The target is the HTH-type transcriptional repressor YtrA.

Target sequence: MAAESAAVEFRIDRRSGVATYLQIVQQTKQALRLGVLEPGDRLPTAREVVEATAINPNTVLKAYRELEREGLVEARRGLGTFVRRTLGGAPDATAADAPLRTELADWARRARAAGLERDDVGALFTAVLDSTYGTNGMNSTNGTNGTDSAGRSHEGDQER

Starting binder: PSPRYLRMLARARQAPEPVLAPPDDPDRPGPVYRLPLGRSPEQIEAIIRRFLAVEGYSEEDAEAYMRYLAARRAQ

In silico complex, binder last:
Amino acid sequence: MAAESAAVEFRIDRRSGVATYLQIVQQTKQALRLGVLEPGDRLPTAREVVEATAINPNTVLKAYRELEREGLVEARRGLGTFVRRTLGGAPDATAADAPLRTELADWARRARAAGLERDDVGALFTAVLDSTYGTNGMNSTNGTNGTDSAGRSHEGDQER
Amino acid sequence: PSPRYLRMLARARQAPEPVLAPPDDPDRPGPVYRLPLGRSPEQIEAIIRRFLAVEGYSEEDAEAYMRYLAARRAQ
């Protein structure tokens, strides 16, 4: 009924190197962390996303299937895709991040002062995350910047 | 209010409904969030503060944005 039923308008960053469907997945997860999307809320239809982003509708459907596989959303026969449950990222976590944000900003300033360009800084940060959270047991070589679920796999059992 | 906040506000004012959006920057596009209707004022404030914190805005900017939304809703 309401034309403004879409709570999130996705935006694609063509410079990021991140696969388009993953950007949609990531933006949906961020909306869940913010509380903009709650269980029972509807995601934009593929048509609505295409109108906003001009991307292939199959890319939107792929992103929604990934979110469904993770248990975050569910398709409902002819009604659309709906949030099934939220992420555990609480508002308290955002408040607890303030010191870390300050440290990261200082780090980025120092990287710039050392002559790194923005893309170089991004790559460096990704490498640090990979070292910290995951193994590079994926030799990672693929897909987007070294993903292979290594950073979020089961703590004791790394999946390749 | 910071210059970055003013750019965000300018973009948000262009929307027909209240939204949370990053500053208009073609080099760093980001999603636009519509503030959900039917939530309590406390829930709306929490969403806004989380967004502004994630986007790196100060508490002063957050207070200014809350005033903007209150004025907009009074219409």
């Amino acid at each position: 009924m309401a034309a403004e039923s879409a709570a999130v308008e996705f935006r694609i960053d063509r410079r990021s190197g991140v696969a388009t469907y993953l950007q949609i997945v990531q933006q949906t997860k961020q909306a869940l962390r913010l509380g903009v999307l709650e269980p029972g809320d509807r995601l934009p239809t593929a048509r609505e996303v295409v109108e906003a982003t001009a991307i292939n509708p199959n890319t939107v459907l792929k992103a929604y299937r990934e979110l469904e596989r993770e248990g975050l959303v569910e398709a409902r026969r002819g009604l659309g895709t709906f949030v099934r449950r939220t992420l555990g990222g609480a508002p308290d976590a955002t408040a607890a991040d303030a010191p870390l944000r300050t440290e990261l900003a200082d780090w980025a300033r120092r990287a710039r002062a050392a002559g790194l360009e923005r893309d170089d800084v991004g790559a460096l940060f990704t490498a640090v995350l990979d070292s910290t959270y995951g193994t590079n047991g994926m030799n990672s070589t693929n897909g987007t910047n070294g993903t292979d679920s290594a950073g979020r796999s089961h703590e004791g059992d790394q999946e390749r | 209010p910071s210059p970055r906040y003013l750019r965000m506000l300018a973009r948000a004012r262009q929307a027909p409904e209240p939204v949370l959006a990053p500053p208009d920057d073609p080099d760093r596009p980001g999603p636009v969030y519509r503030l959900p209707l039917g939530r309590s004022p406390e829930q709306i404030e929490a969403i806004i503060r989380r967004f502004l914190a994630v986007e790196g805005y100060s508490e002063e900017d957050a207070e200014a944005y809350m005033r903007y939304l209150a004025a907009r809703r009074a219409q």

Every structure and binding outcome here is a computer prediction, not a measurement.

If Tyr33His + Arg39Lys were the only difference from the starting binder, would predicted binding stay the same?

Result: No, it would fall sharply. In the starting binder, loop residue Tyr33 rests against the target's Val8, Ala31, Leu34 and Val36. Binder Arg39 hydrogen-bonds to the backbone of target Gly35 and Val36 and forms salt bridges with Glu38 and Asp41. The variant cannot be placed reliably. Histidine is smaller and more polar, and lysine offers fewer hydrogen bonds, so either could be responsible.

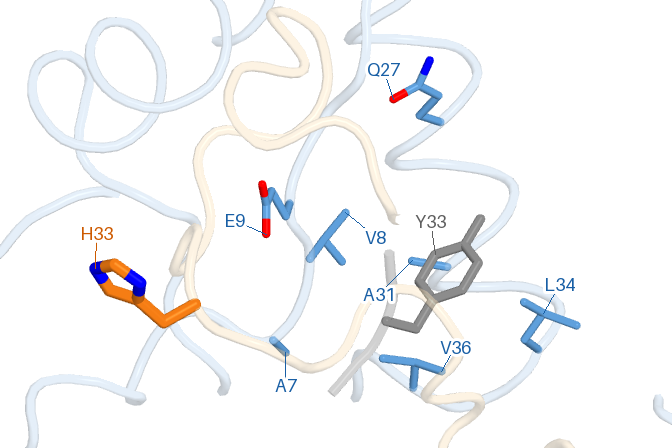
Tyr33His laid onto the earlier pose near target Val8, Ala31, Leu34 and Val36, with the old side chain gray, the new one orange and target residues blue. In every panel, a dashed line is a polar contact in that particular model; a bond that most other predictions lack is treated as absent in the text.

We need a binder at least as good as the starting one. Is Ile47Phe + Phe51Leu predicted to clear that bar?

Result: No, it falls far short. On the binder's second helix, Ile47 sits against target Gly35 and Val36, and Phe51 against Leu34. Both positions stay hydrophobic, yet no dependable complex emerges, suggesting that shape matters at one or both.

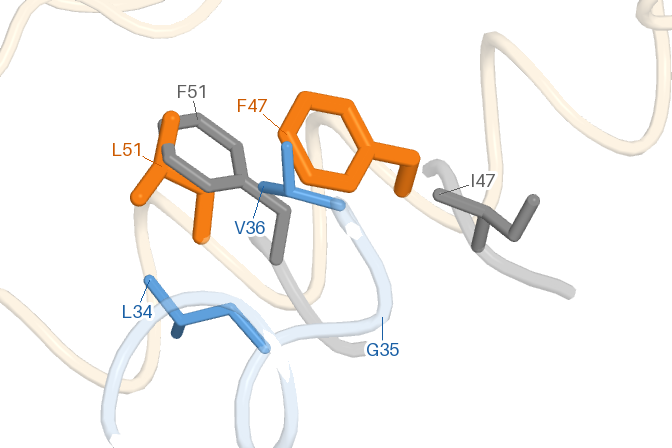
Ile47Phe + Phe51Leu beside target Leu34, Gly35 and Val36.

Does Pro31Val help or hurt predicted binding?

Result: It hurts. Valine touches target Gln27 just as proline does, but binder Arg34 stops leaning on target Ala7. Proline's rigid ring may hold this binder loop in register with the target.

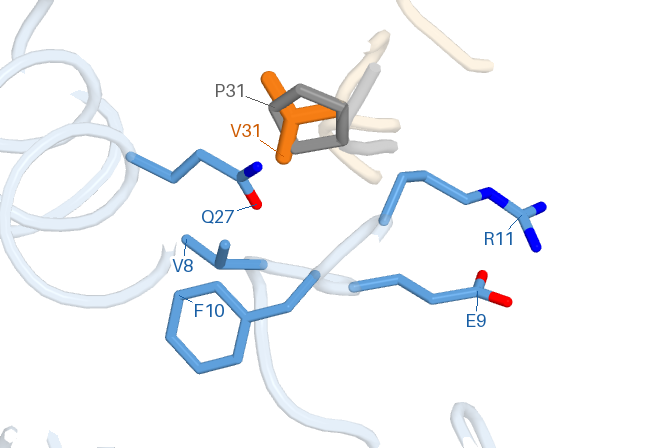
Pro31Val with target Val8, Glu9, Arg11 and Gln27.

A quick check on Ala53Asp: predicted gain, loss or wash?

Result: A wash. Ala53, on the binder's second helix, only grazes target Thr94 and Arg101, and aspartate finds no lasting partner. This peripheral position seems to tolerate a charge without benefiting.

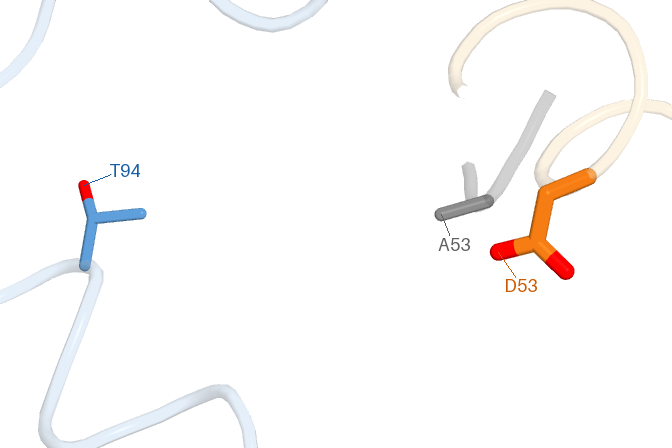
Ala53Asp near target Thr94.

True or false: relative to the starting binder, Gln43Arg is predicted to favor binding.

Result: True. Gln43, on the binder's second helix, hardly reaches target Glu38, whereas the longer, positively charged arginine forms a salt bridge with it, the likely source of the gain. Binder Val32 also settles against target Glu9, and binder Arg50 against Thr94. This becomes the best design so far.

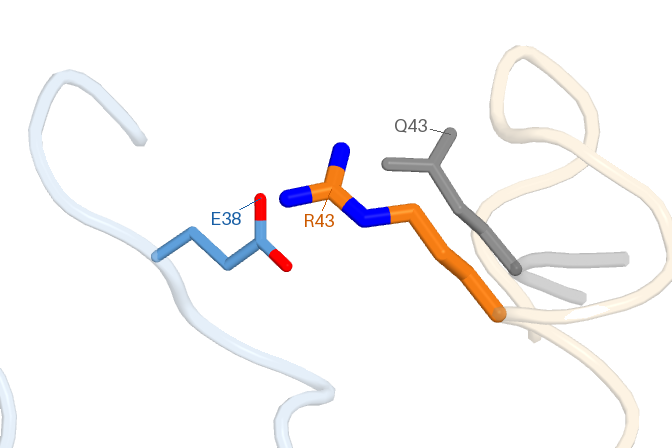
Gln43Arg beside target Glu38.

Is the Arg50Phe variant expected to bind less or more avidly than the best design so far?

Result: Much less avidly. Arg50, on the binder's second helix, touches target Leu34 and Thr94 and hydrogen-bonds to the Leu34 backbone. Phenylalanine lies against Leu34, Gly89, Ala90 and Pro91 but cannot make that bond. Binder Arg43 gains hydrogen bonds to the backbone of target Ala90 and Pro91, while binder Asp27 loses its salt bridge to target Arg15. The new contacts apparently cannot replace the polar anchors.

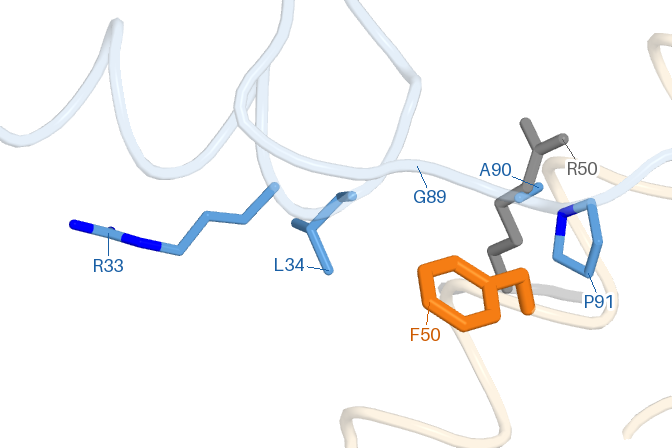
Arg50Phe near target Leu34, Gly89, Ala90 and Pro91, with the old binder laid onto the new pose.

If Arg11Tyr + Gly30Glu were added to the best design so far, would predicted binding hold steady?

Result: No, it would decrease. Arg11, on the binder's first helix, lies near the target's own Arg11, and tyrosine removes that like-charge pairing without finding a partner. Glutamate at binder loop position 30, like glycine, only brushes target Arg11, and binder Arg50 leaves target Thr94. Any relief from repulsion seems outweighed, though the two mutations cannot be separated here.

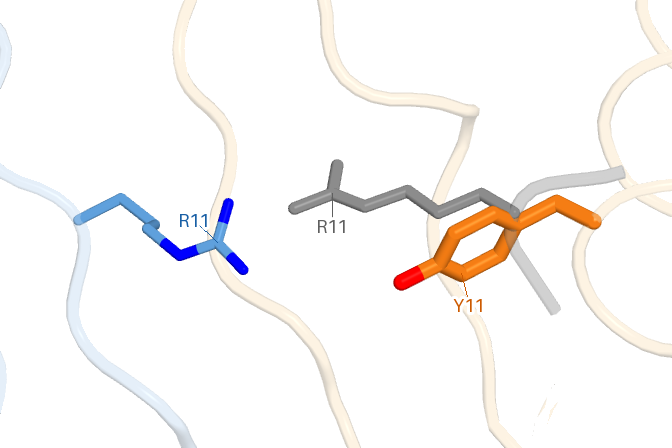
The Arg11Tyr mutation with the target's Arg11.

Is Ile47Tyr predicted at least to match the best design so far?

Result: No, it misses by a wide margin. Binder Ile47 fits against target Gly35 and Val36, and with tyrosine the model finds no trustworthy arrangement. Together with the earlier phenylalanine variant, this suggests that an aromatic ring is too bulky so close to the target's backbone.

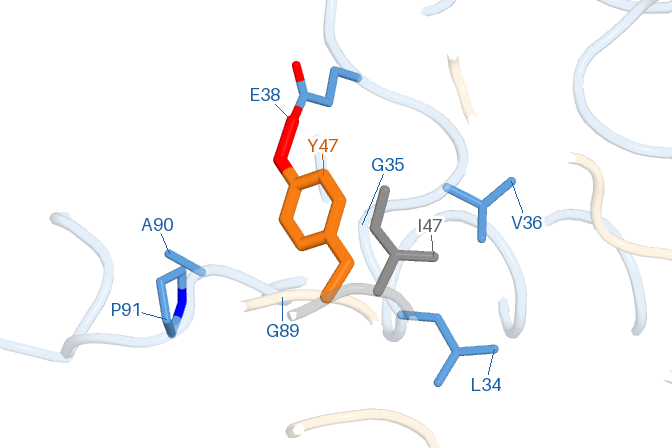
Ile47Tyr near target Leu34, Gly35, Val36 and Glu38.

Is Gly30Asn expected to help or hurt binding?

Result: It hurts badly. Both residues merely skim target Arg11, but binder Arg28 parts from target Arg118, and binder Arg50 from Thr94. Glycine may allow a loop shape that other residues resist. That would fit the glutamate variant too, although the contacts do not explain why this loss is larger.

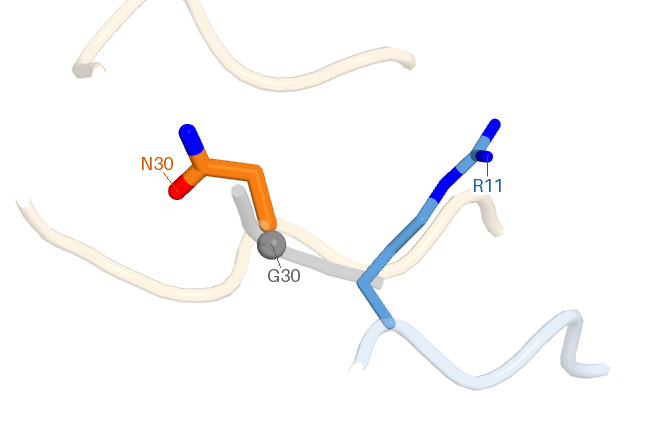
Gly30Asn near target Arg11.

What is the forecast for Val32His + Arg39Lys: gain, loss or wash?

Result: A large loss. Binder loop residue Val32 lies against target Glu9, their backbones hydrogen-bonded, while binder Arg39 ties down the target's Gly35 to Asp41 stretch. The variant has no credible placement. Lysine at 39 now appears in two such variants, which casts suspicion on it, but it is never tested alone.

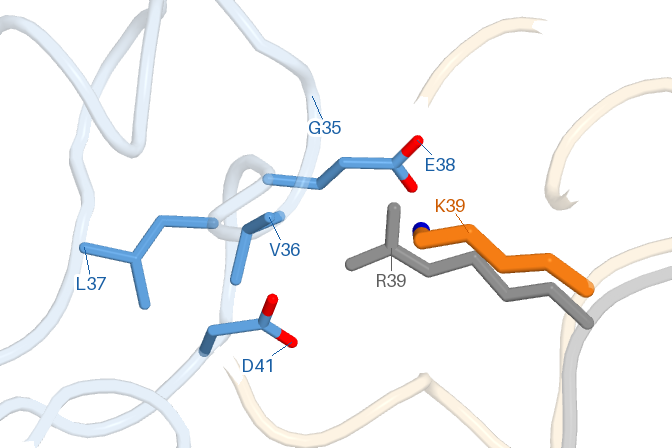
Arg39Lys laid onto the earlier pose near target Gly35, Val36, Glu38 and Asp41.

True or false: adding Asp27Gly to the best design so far favors predicted binding.

Result: False; it disfavors it. Binder loop residue Asp27 forms a salt bridge with target Arg15, and glycine has no side chain to do so. Neighboring Arg28 also slips off target Arg118. The charge pair probably secures this end of the loop.

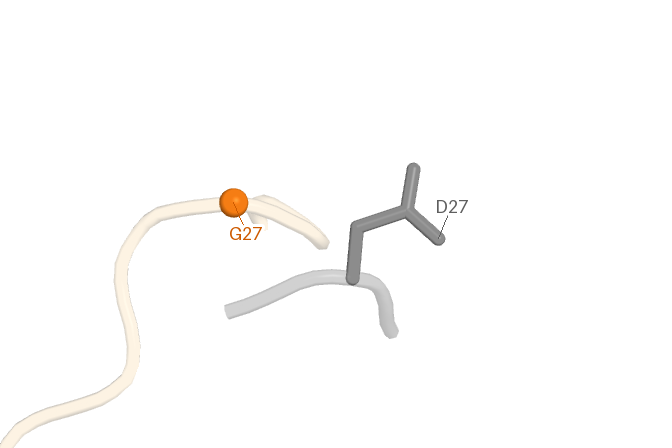
Asp27Gly, with the old binder laid onto the new pose and no target residue close enough to draw.

Would the modelled Arg39Phe variant bind less or more avidly than the best design so far?

Result: Far less avidly. Arginine's hydrogen bonds to the target backbone and its salt bridges to Glu38 and Asp41 vanish, and phenylalanine only grazes Ala7 and Val36. Binder Arg43 picks up a salt bridge to target Asp41, evidently not enough to compensate. This acidic patch appears to need a positively charged hydrogen-bond donor at 39.

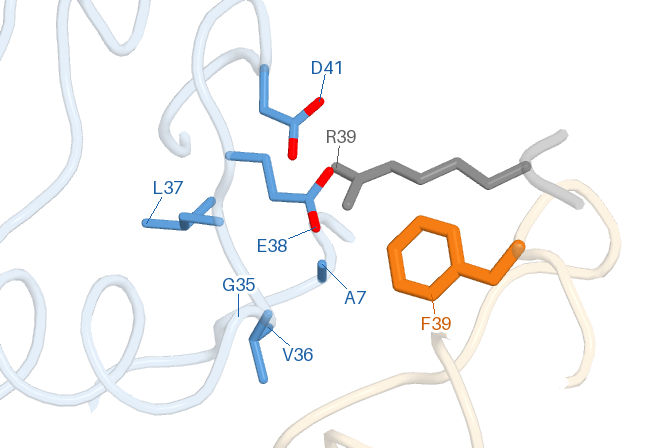
Arg39Phe near target Ala7, Gly35, Val36, Glu38 and Asp41.

If Pro29Val + Ser40Pro were the only change to the best design so far, would predicted binding remain the same?

Result: No, it would increase. Binder Pro29 touches target Asp13, and valine there reaches Arg11 as well, though binder Arg28 loses touch with target Arg118. Neither residue at binder position 40 holds a contact, but proline might stiffen the loop leading into the second helix. Either mutation could account for the gain, and both are carried forward.

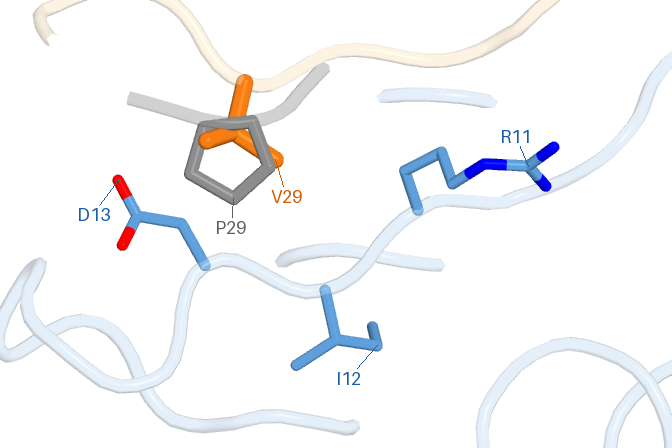
Pro29Val beside target Arg11, Ile12 and Asp13.

The bar is the best design so far. Is Phe51Tyr predicted to clear it?

Result: Yes, and to surpass it. Tyrosine keeps an aromatic ring on the binder's second helix against target Leu34. Its hydroxyl makes no identified new bond, so the contacts leave the gain unexplained. Tyr51 joins the best design so far.

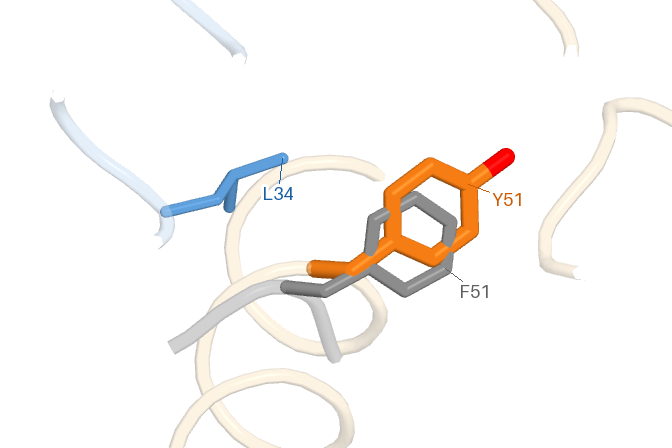
Phe51Tyr beside target Leu34.

In the prediction, does Arg28Trp help or hurt?

Result: It hurts greatly. Binder Arg28 by now has no stable partner on the target, and tryptophan finds none either. However, target Arg15 loses both its backbone hydrogen bond from binder Pro26 and its salt bridge with binder Asp27. The bulky ring may reshape the loop and displace these neighbors.

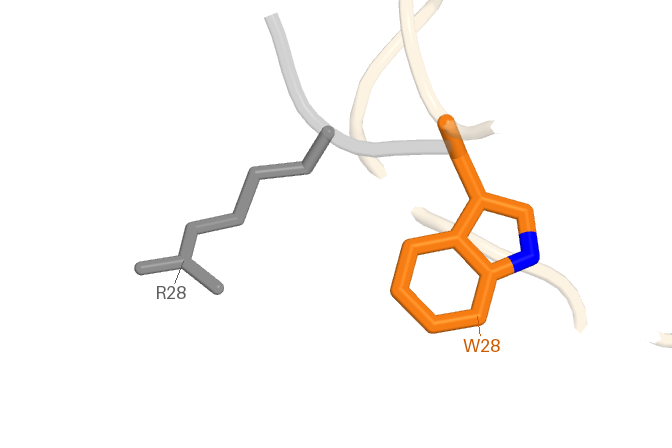
Arg28Trp, with the old binder laid onto the new pose and no target residue near enough to show.

And Arg43Lys + Ile47Tyr: expected gain, loss or wash?

Result: A heavy loss. Binder Arg43 pairs with target Glu38, and binder Ile47 nestles against Gly35 and Val36, but the variant cannot be positioned with any certainty. Ile47Tyr alone already has this effect, so we learn little about lysine at 43.

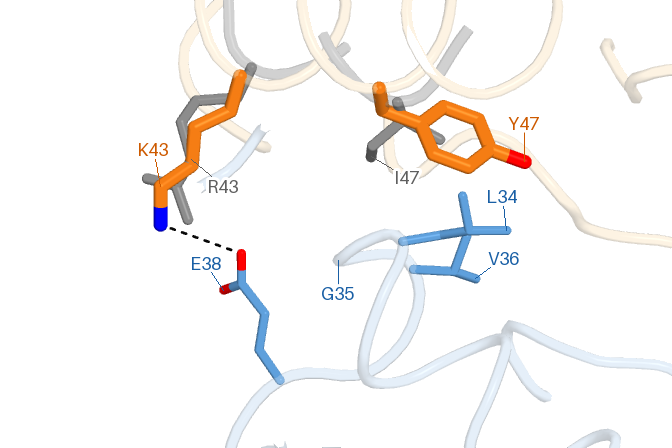
Arg43Lys + Ile47Tyr near target Leu34, Gly35, Val36 and Glu38.

True or false: Val32Asn + Arg34Asp is predicted to improve on the best design so far.

Result: False; it strongly disfavors binding. Binder Val32 and Arg34 pair backbone to backbone with target Glu9 and Ala7, respectively. Arg34 also touches Ser5, hydrogen-bonds to the Ala6 backbone and forms a salt bridge with Glu9. No convincing complex remains. Aspartate could repel Glu9, and asparagine may suit this extended backbone less well than valine, but their shares are unknown.

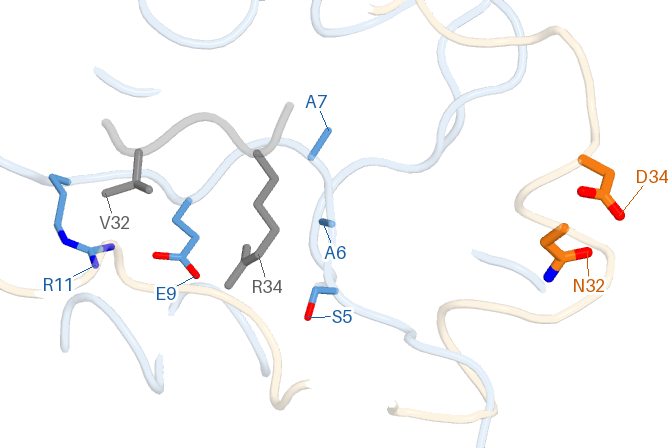
Val32Asn + Arg34Asp laid onto the earlier pose near target Ser5, Ala6, Ala7 and Glu9.

Is Glu17Asp expected to bind less or more avidly than the best design so far?

Result: About equally avidly. Binder loop residue Glu17 has no persistent contact, and the shorter aspartate only brushes target Ala3. Keeping the charge at so marginal a site seems to change little, and Glu17 stays.

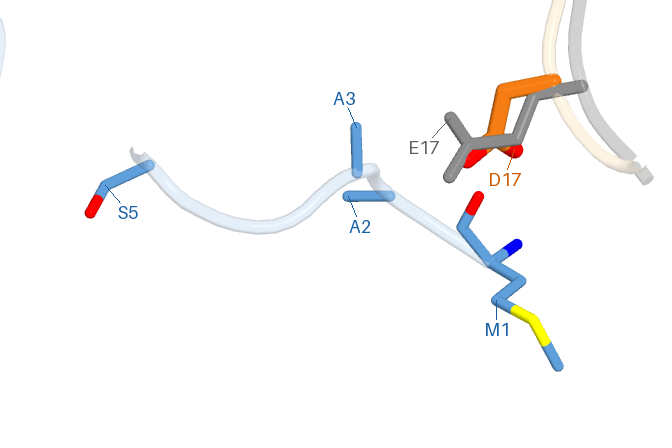
Glu17Asp near target Met1, Ala2, Ala3 and Ser5.

The best design overall carries Pro29Val + Ser40Pro + Gln43Arg + Phe51Tyr, and its predicted binding is far better than the starting binder's.

Final binder: PSPRYLRMLARARQAPEPVLAPPDDPDRVGPVYRLPLGRPPERIEAIIRRYLAVEGYSEEDAEAYMRYLAARRAQ

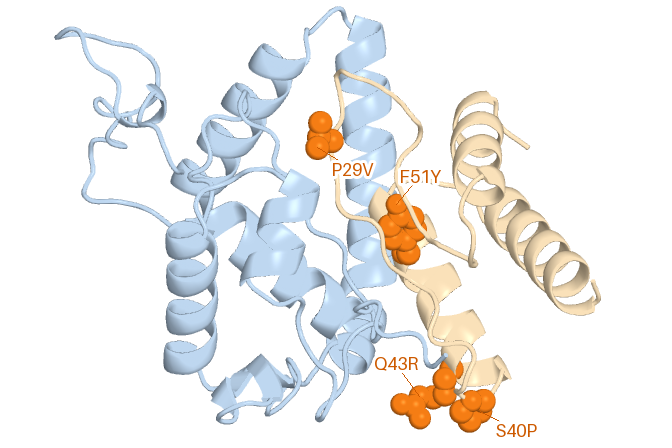
The final complex, with the target pale blue, the binder pale orange and side chains that differ from the start as orange spheres.

So what does YtrA want from a binder? The predictions favor an extended loop running along target Ser5 to Arg15. Binder Val32 and Arg34 supply the backbone pairing, with positive Arg34 facing target Glu9 and acidic Asp27 facing target Arg15. Binder Gly30 and Pro31 seem to set the loop's shape, and Val29 and Pro40 are favored as a pair.

Around target Leu34 to Val36, the predictions favor closely fitted hydrophobic side chains on the binder: aromatic Tyr33, branched Ile47 and aromatic Tyr51. They also favor arginine at binder positions 39 and 43 for the acidic patch of target Glu38 and Asp41, and at 50 for the Leu34 backbone.

The changes to avoid, by these predictions, are aromatic rings at binder positions 28, 39, 47 and 50, removal of the charge at 27, and replacement of Gly30 or Pro31. Even a loop residue with little contact of its own may matter by keeping its neighbors in place.